Mutating a nanobody against a histidine phosphatase family protein

The target is a histidine phosphatase family protein from Bacteroidota: MKELYLIRHGETDLNKKGIVQGRGVNSSLNETGRRQAAQFHEQYKEAGFEKIYISSLLRTYESIEPFVQMDIPVERFAELDEISWGRHEGQVSGNSYREFHDLIKAWKQGQVSNRISGGESPLEVQERLQIFLKHLDQTEEKKVLICSHGRSMRILLCTLFNRTLQEMDAYPHHNLCLYVVRWDGHDARMIRENDLSHLHA

The binder is a nanobody that starts as: QVQLQESGGGLVQAGGSLRLSCAASGSLFSLYNFGWYRQAPGKEREFVAAIASSGITYYADSVKGRFTISRDNAKNTVYLQMNSLKPEDTAVYYCAVGTYGIYDLDYWGQGTQVTVSS

Backbone model:
């Protein structure tokens, strides 16, 4: 039985602008994001994490950076990366809303293999997250911190709870939000959902 | 988890103006991106305007120059000022909120009817 602490990375300037980042954008936290990371650390520094997992993207490392000096092993998994948004990464135009709207609608209707050209589908993200979960099930650590991204975390939650991917938007999220899940390798139980109590404006 | 309440809809003559309001719950309002969408009978919901947590705004081509989105973080409220209204603007207007991409919204309000008579 493992206790999984799942967090979304802290705020970046692209988040603040409403611009999707995806797997292909390696942005840093902004000042607010660094404060969010520090606030999480202040509340959870004595939680007893045995291992920390992050994606390959800088913003996830920076979100757990306050824990680095605490002698807790940190491991990168590209499988934890955000969904790739393909040609829309790092930009917004007035004309792109139709493509996003149609894609999100299709996903909610069960068409979870659809993607922006050059990007990833929710199904493809789930497949790589299952690789991460197989690794996690083979490890001895019981209490672990996992820092991932907004879309990938919601797909991970669907996978942990055996929910269909069309339901991923049922999970609320914010930068540095916390989910706590108990997981035995097969079944999951929600302990905390979208906990923001460590964040102060 | 976030609750949204739209107001300010109604009947207005072509060329007139309306201001829609969207009151949002929660202490983290300033971190949210907000959008206004509309749906006419028998048509799909379409994008109208959005405002990021930074204050940067985005507009559909059909409303540029006529509509203005704004936010008041002290009042936890988003506004849509609609000027030079046309019969084509008749729809139910929805407020939406998210913490991700500007077009990727997590929560939606109940909607408010706007009717523009010719």
């Amino acid at each position: 039985m493992k206790e999984l602490y799942l967090i979304r990375h802290g705020e970046t300037d692209l988040n603040k602008k409403g611009i999707v980042q995806g797997r292909g954008v390696n942005s840093s936290l902004n000042e607010t994001g660094r404060r969010q990371a520090a606030q999480f650390h202040e509340q959870y520094k004595e939680a007893g994490f045995e291992k920390i997992y992050i994606s390959s993207l800088l913003r996830t490392y920076e979100s757990i950076e306050p824990f680095v000096q605490m002698d807790i092993p940190v491991e990168r998994f590209a499988e934890l990366d955000e969904i790739s948004w393909g040609r829309h990464e790092g930009q917004v135009s007035g004309n792109s809303y139709r493509e996003f709207h149609d894609l999100i609608k299709a996903w909610k209707q069960g068409q979870v293999s659809n993607r922006i050209s050059g990007g990833e589908s929710p199904l493809e993200v789930q497949e790589r997250l299952q690789i991460f979960l197989k690794h996690l099930d083979q490890t001895e650590e019981k209490k672990v911190l996992i820092c991932s991204h907004g879309r990938s975390m919601r797909i991970l939650l669907c996978t942990l709870f055996n929910r269909t991917l069309q339901e991923m938007d049922a999970y609320p999220h914010h930068n540095l939000c916390l989910y706590v899940v108990r997981w035995d390798g097969h079944d999951a139980r929600m302990i905390r959902e979208n906990d923001l109590s460590h964040l102060h404006a | 988890q976030v609750q949204l309440q739209e107001s300010g809809g109604g009947l207005v003559q072509a060329g007139g103006s309306l201001r829609l309001s969207c009151a949002a719950s929660g202490s983290l309002f300033s971190l949210y991106n907000f959008g206004w969408y509309r749906q006419a009978p028998g048509k799909e919901r379409e994008f109208v305007a959005a405002i990021a947590s930074s204050g940067i705004t985005y507009y559909a081509d059909s409303v540029k120059g006529r509509f203005t989105i704004s936010r008041d973080n002290a009042k936890n409220t988003v506004y849509l000022q609609m000027n030079s209204l046309k019969p084509e603007d008749t729809a139910v207007y929805y407020c939406a909120v998210g913490t991700y991409g500007i077009y990727d919204l997590d929560y939606w309000g109940q909607g408010t009817q706007v009717t523009v008579s010719s």

The site is built mostly from loops and helices. The nanobody's CDR1 loop lies against target His174 and Leu196, and CDR2 runs along target Lys16 and Lys17. CDR3 reaches the target's charged Arg8, Glu82, Arg151 and Arg154, as well as its aromatic Trp85, Tyr97 and Phe100.

Every structure and outcome here comes from computation, and no affinity has been measured. Each mutant is compared with the parent sequence, meaning the best design so far. Mutations are always in the nanobody, and numbering is sequential along each chain rather than by an antibody scheme.

Problem: What does A52S, which adds a hydroxyl in CDR2, do?

Solution: Predicted binding is weaker. Ala52 rests against target Lys17, and with serine there the nanobody cannot be placed reliably. The contacts do not explain why so small a change matters.

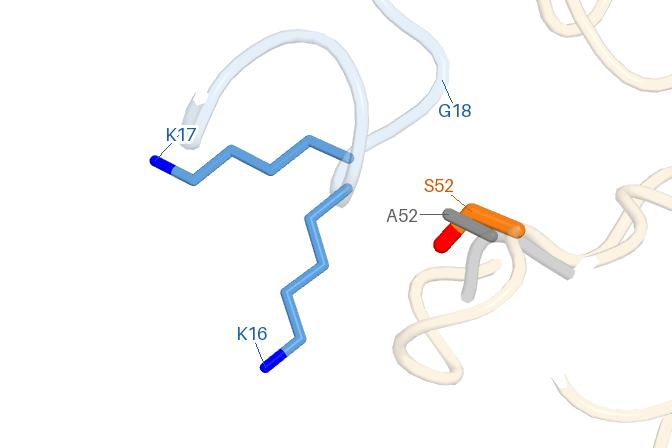
A52S near target Lys16, Lys17 and Gly18, with the old side chain gray, the new one orange and target residues blue. The close-ups each come from a single predicted structure, whose polar contacts are dashed; the text counts only contacts that most of the models share.

Problem: How does L28H in CDR1 fare?

Solution: It lowers predicted affinity. Histidine touches target Leu196 as leucine does, but over in CDR2, Ser53 and Ser54 each lose a hydrogen bond to the backbone of target Lys16. The cost may therefore be indirect.

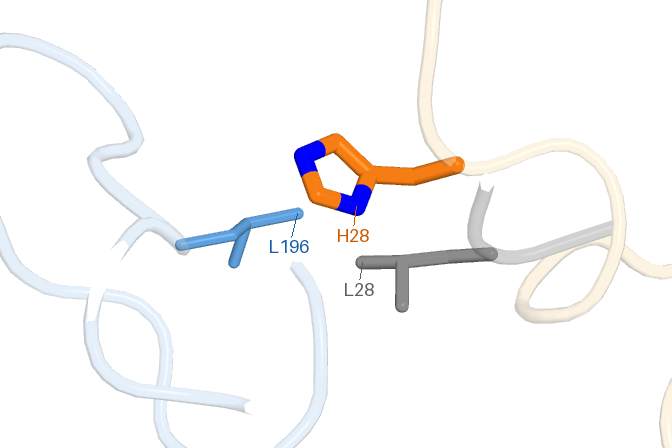
L28H beside target Leu196.

Problem: What happens when Y32I, I102L and D106N come together?

Solution: Predicted binding is far weaker. In the parent sequence, Tyr32 meets target His174, Ile102 makes a backbone hydrogen bond with target Gly18, and Asp106 forms a salt bridge with target Arg154. Asparagine lacks the charge for that bridge, but the mutant has no dependable pose and no single mutation can be blamed.

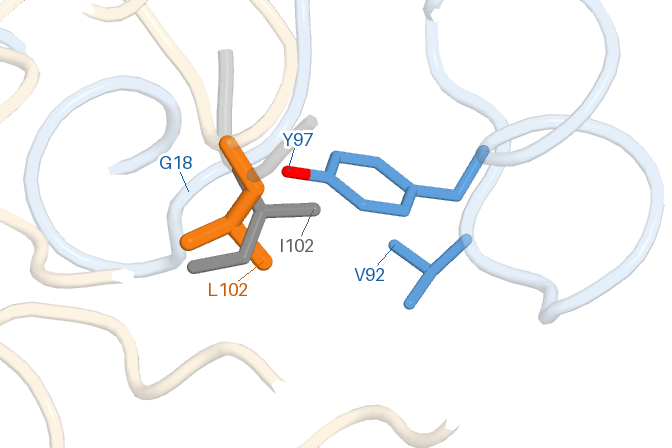
I102L with target Gly18, Val92 and Tyr97.

Problem: What about T99F, Y100V and Y103I, all in CDR3?

Solution: Predicted affinity falls sharply, and the binding mode becomes uncertain. In the parent sequence, Thr99 hydrogen-bonds to target Arg8 and His173, Tyr100 does so to target Glu82 and Trp85, and Tyr103 nestles against target Tyr97 and Phe100. All three replacements lack hydroxyls and differ in shape, which plausibly disrupts this network.

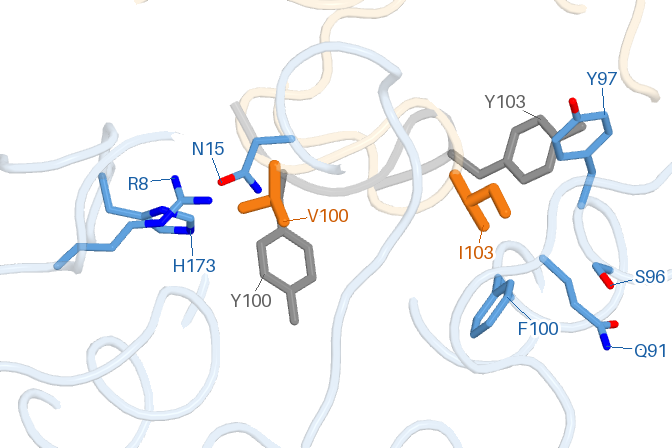
Y103I and Y100V among target residues including Arg8, Tyr97, Phe100 and His173.

Problem: D106E lengthens an acidic side chain by one carbon. Does that matter?

Solution: Yes, predicted binding weakens. Glutamate keeps the salt bridge to target Arg154 but loses the hydrogen bond to target His173, suggesting that reach matters here as well as charge.

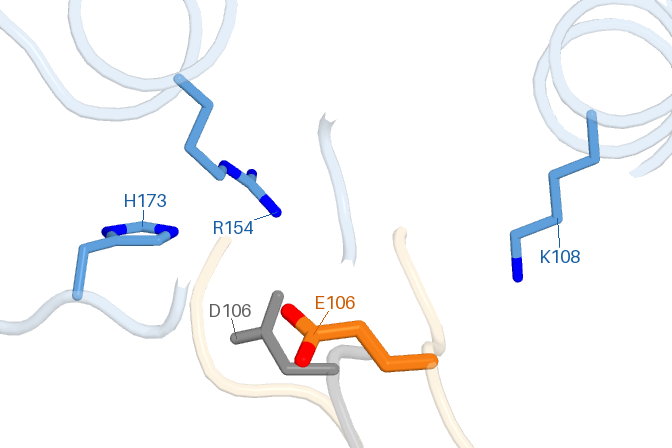
D106E with target Lys108, Arg154 and His173.

Problem: What does Y100E, an acid in place of a ring, do?

Solution: The mutant has lower predicted affinity. Besides making its hydrogen bonds, Tyr100 fits against target Val20, Trp85 and Gly150. No trustworthy pose emerges to show what glutamate does in this sequence.

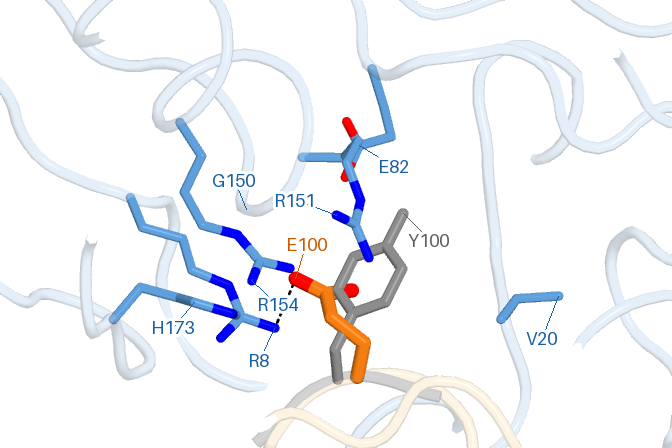
Y100E amid target residues including Arg8, Val20, Glu82 and Arg151.

Problem: How does S53K, a positive charge in CDR2, fare?

Solution: Predicted binding is stronger, and S53K joins the parent sequence. Serine's hydrogen bond to the backbone of target Lys16 gives way to a salt bridge with target Glu11 and a hydrogen bond to target Asn175. The long lysine reaches new partners, which seems to outweigh a backbone hydrogen bond lost at neighboring Ser54.

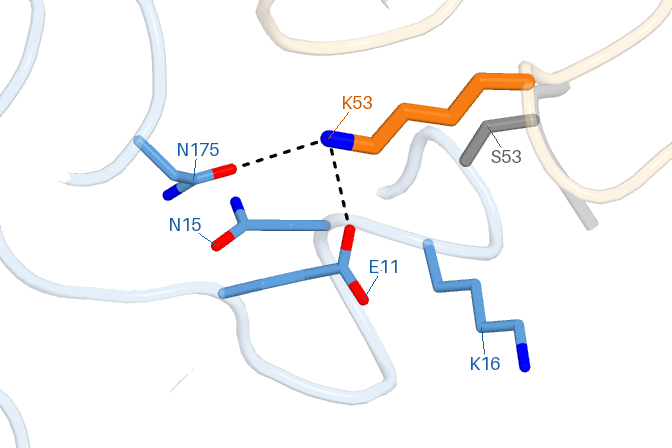
S53K with target Glu11, Asn15, Lys16 and Asn175.

Problem: What comes of combining N33L, Y100R and D104W?

Solution: Predicted affinity is much lower, with no reliable placement of the nanobody. Asn33 only grazes target Gly18, but Tyr100 bonds to target Glu82 and Trp85, and Asp104 pairs with target Arg151. Removing an acid and adding an arginine may suit this arginine-rich site poorly, though the effects cannot be separated.

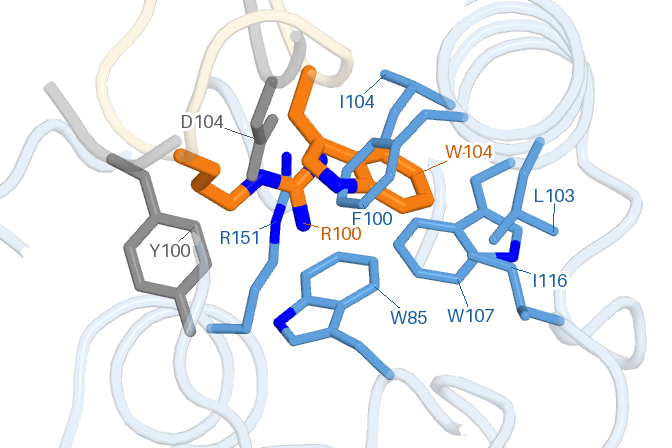
Y100R and D104W laid onto the parent's pose, near target residues including Trp85, Phe100 and Arg151.

Problem: What happens when S54G removes a side chain?

Solution: Predicted binding becomes far stronger, and the mutation is kept. Ser54 touches target Lys16 and hydrogen-bonds to its backbone, whereas Gly54 bonds to it backbone to backbone. The nanobody's Lys53 also settles against target Glu11, Asn15 and Lys16. Glycine's small size and flexibility probably let the loop sit closer.

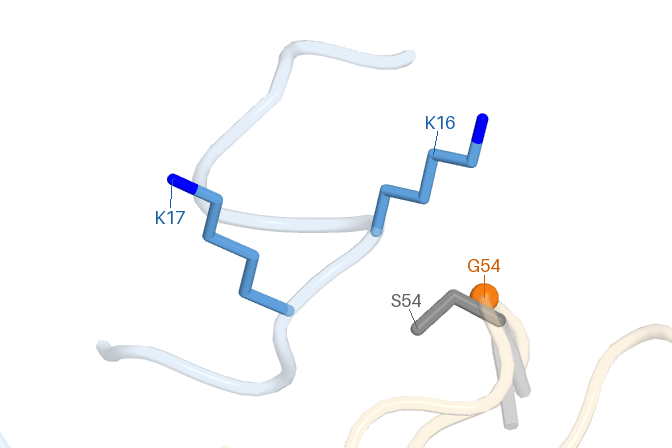
S54G beside target Lys16 and Lys17.

Problem: How do L28Y, K53Y and G101T do together?

Solution: They bring a large drop in predicted affinity. Tyr28 keeps leucine's partners, Tyr53 trades the salt bridge with target Glu11 for a hydrogen bond, and Thr101 presses on target Val20, which glycine hardly reaches. Elsewhere, the nanobody's Tyr32 and Thr99 stop packing against target His174, and its Asp104 comes near the like-charged target Asp169. Both the lost bridge and a shifted fit may contribute.

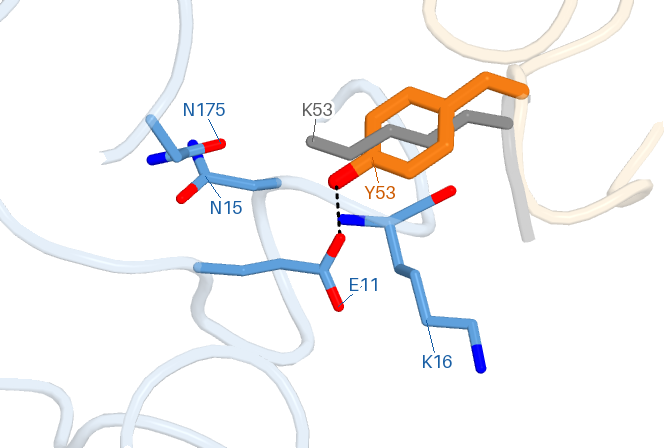
K53Y with target Glu11, Asn15, Lys16 and Asn175.

Problem: What do L28H, A52S and T99S do as a set?

Solution: Predicted affinity is higher, so all three carry forward. His28 stays on target Leu196, Ser52 adds a hydrogen bond to the backbone of target Lys16, and Ser99 keeps threonine's bonds to target Arg8 and His173. Positions 28 and 99 both give up packing against target His174.

L28H and A52S each weaken predicted binding alone in the starting design. The remodelled CDR2 or the accompanying T99S may account for the difference, but no mutant isolates the cause.

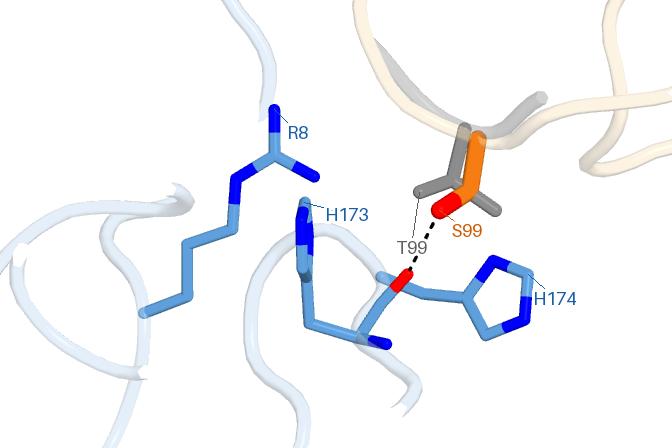
T99S with target Arg8, His173 and His174.

Problem: What is the effect of I56Y, Y58E and Y103M?

Solution: Weaker binding is predicted. Tyr56 still meets target Lys17, but Glu58 loses tyrosine's hydrogen bond to that residue's backbone and only brushes target Val92. Met103 holds on to target Tyr97 and Phe100 while losing Val92, Ser93 and Ser96. Thinner coverage of this stretch of the target is a likely cause.

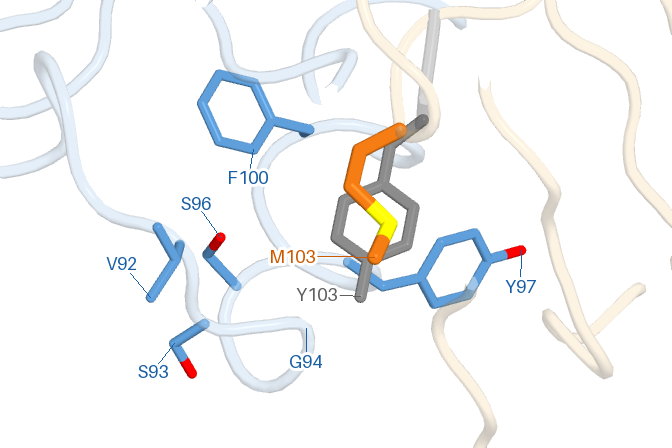
Y103M among target residues including Val92, Ser93, Tyr97 and Phe100.

Problem: Y58F removes only a hydroxyl. What follows?

Solution: Predicted affinity goes down. The ring still lies against target Val92, but the hydrogen bond to the backbone of target Lys17 is gone, which suggests that this bond is worth keeping.

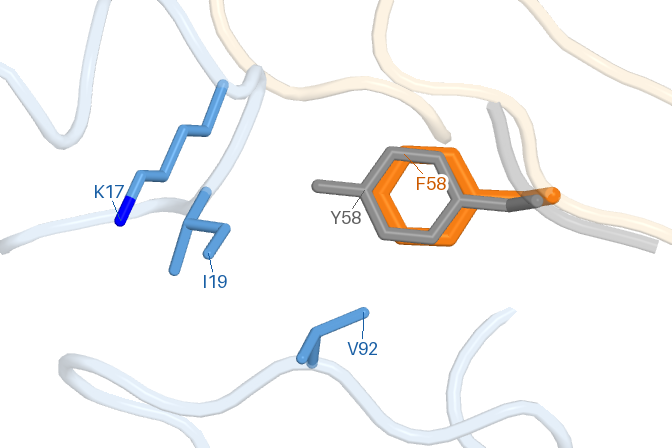
Y58F with target Lys17, Ile19 and Val92.

Problem: What does Y100E do in the current parent sequence?

Solution: Predicted binding is essentially unchanged, and tyrosine stays. Glutamate gives up the hydrogen bonds to target Glu82 and Trp85 and most of the ring's packing, and it sits near Glu82's negative charge. A new salt bridge with target Arg8 appears to compensate. The same mutation lowers predicted affinity in the starting design, so the surrounding sequence matters.

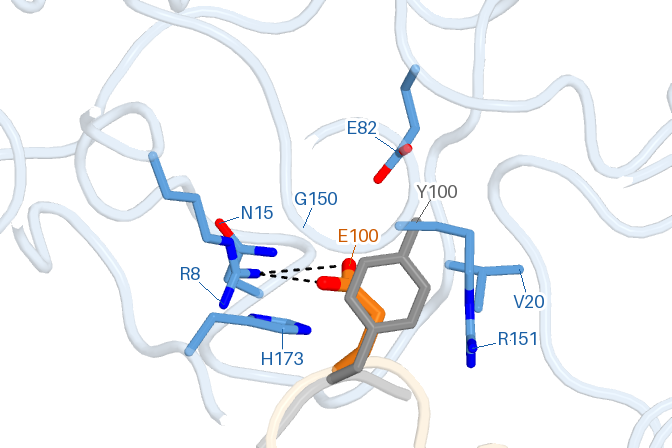
Y100E amid target residues including Arg8, Glu82 and His173.

Problem: How does L31T, a smaller and more polar residue in CDR1, fare?

Solution: It weakens predicted binding. Leucine packs against target His174, while threonine hydrogen-bonds to it instead. A polar group must shed water to make such a bond, so the gain may not cover the lost packing.

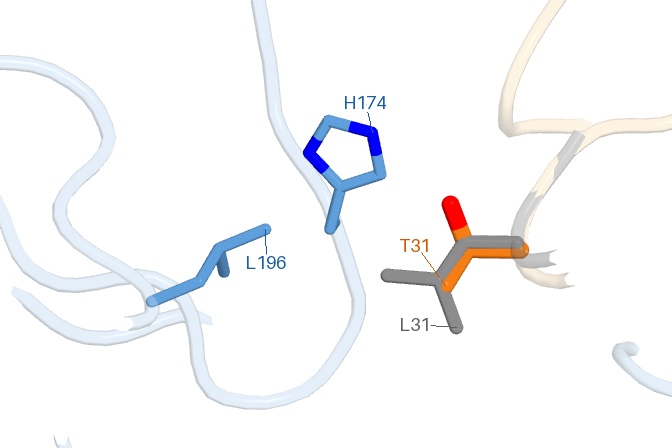
L31T with target His174 and Leu196.

Problem: What does S52E, an acid near target Lys16 and Lys17, do?

Solution: Predicted affinity is far lower, and no convincing pose is found. Ser52 tucks against target Lys17 and bonds to the backbone of target Lys16. Glutamate is probably too large for that spot, despite the positive charges nearby.

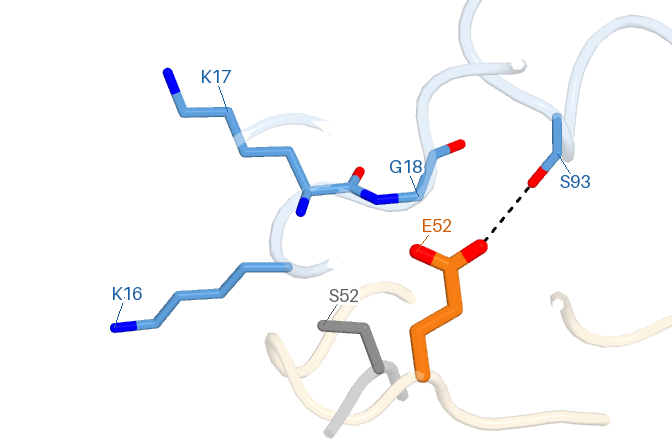
S52E with target Lys16, Lys17, Gly18 and Ser93.

The best design carries L28H, A52S, S53K, S54G and T99S. Its interface is modelled with confidence, and its predicted binding is far stronger than the starting design's. Its sequence is: QVQLQESGGGLVQAGGSLRLSCAASGSHFSLYNFGWYRQAPGKEREFVAAISKGGITYYADSVKGRFTISRDNAKNTVYLQMNSLKPEDTAVYYCAVGSYGIYDLDYWGQGTQVTVSS

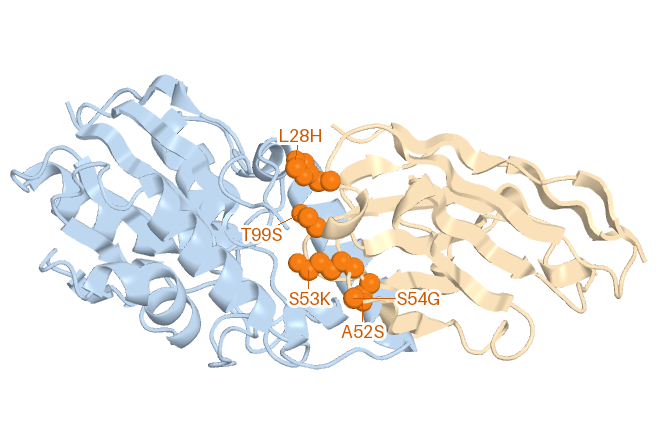
The final complex, with the target pale blue, the nanobody pale orange and side chains that differ from the start as orange spheres.

Against this target, the predictions favor a CDR2 that follows the backbone of target Lys16 and Lys17 closely. That means a small residue at nanobody position 52, lysine at 53 to reach target Glu11, glycine at 54, and tyrosine with its hydroxyl at 58. In CDR1, they prefer leucine to threonine at 31, against target His174.

In CDR3, they favor a small hydroxyl-bearing residue at 99, tyrosine at 103 against target Tyr97 and Phe100, and aspartates at 104 and 106 facing target Arg151 and Arg154. The evidence for 99, 103 and 104 comes only from combined mutations. Tyrosine suits position 100 throughout, while glutamate matches it only in the later sequence.

The predictions argue against a long acid at 52 or 106, and against replacing several contact residues in CDR3 at once. They also suggest retesting a mutation once the sequence around it has changed.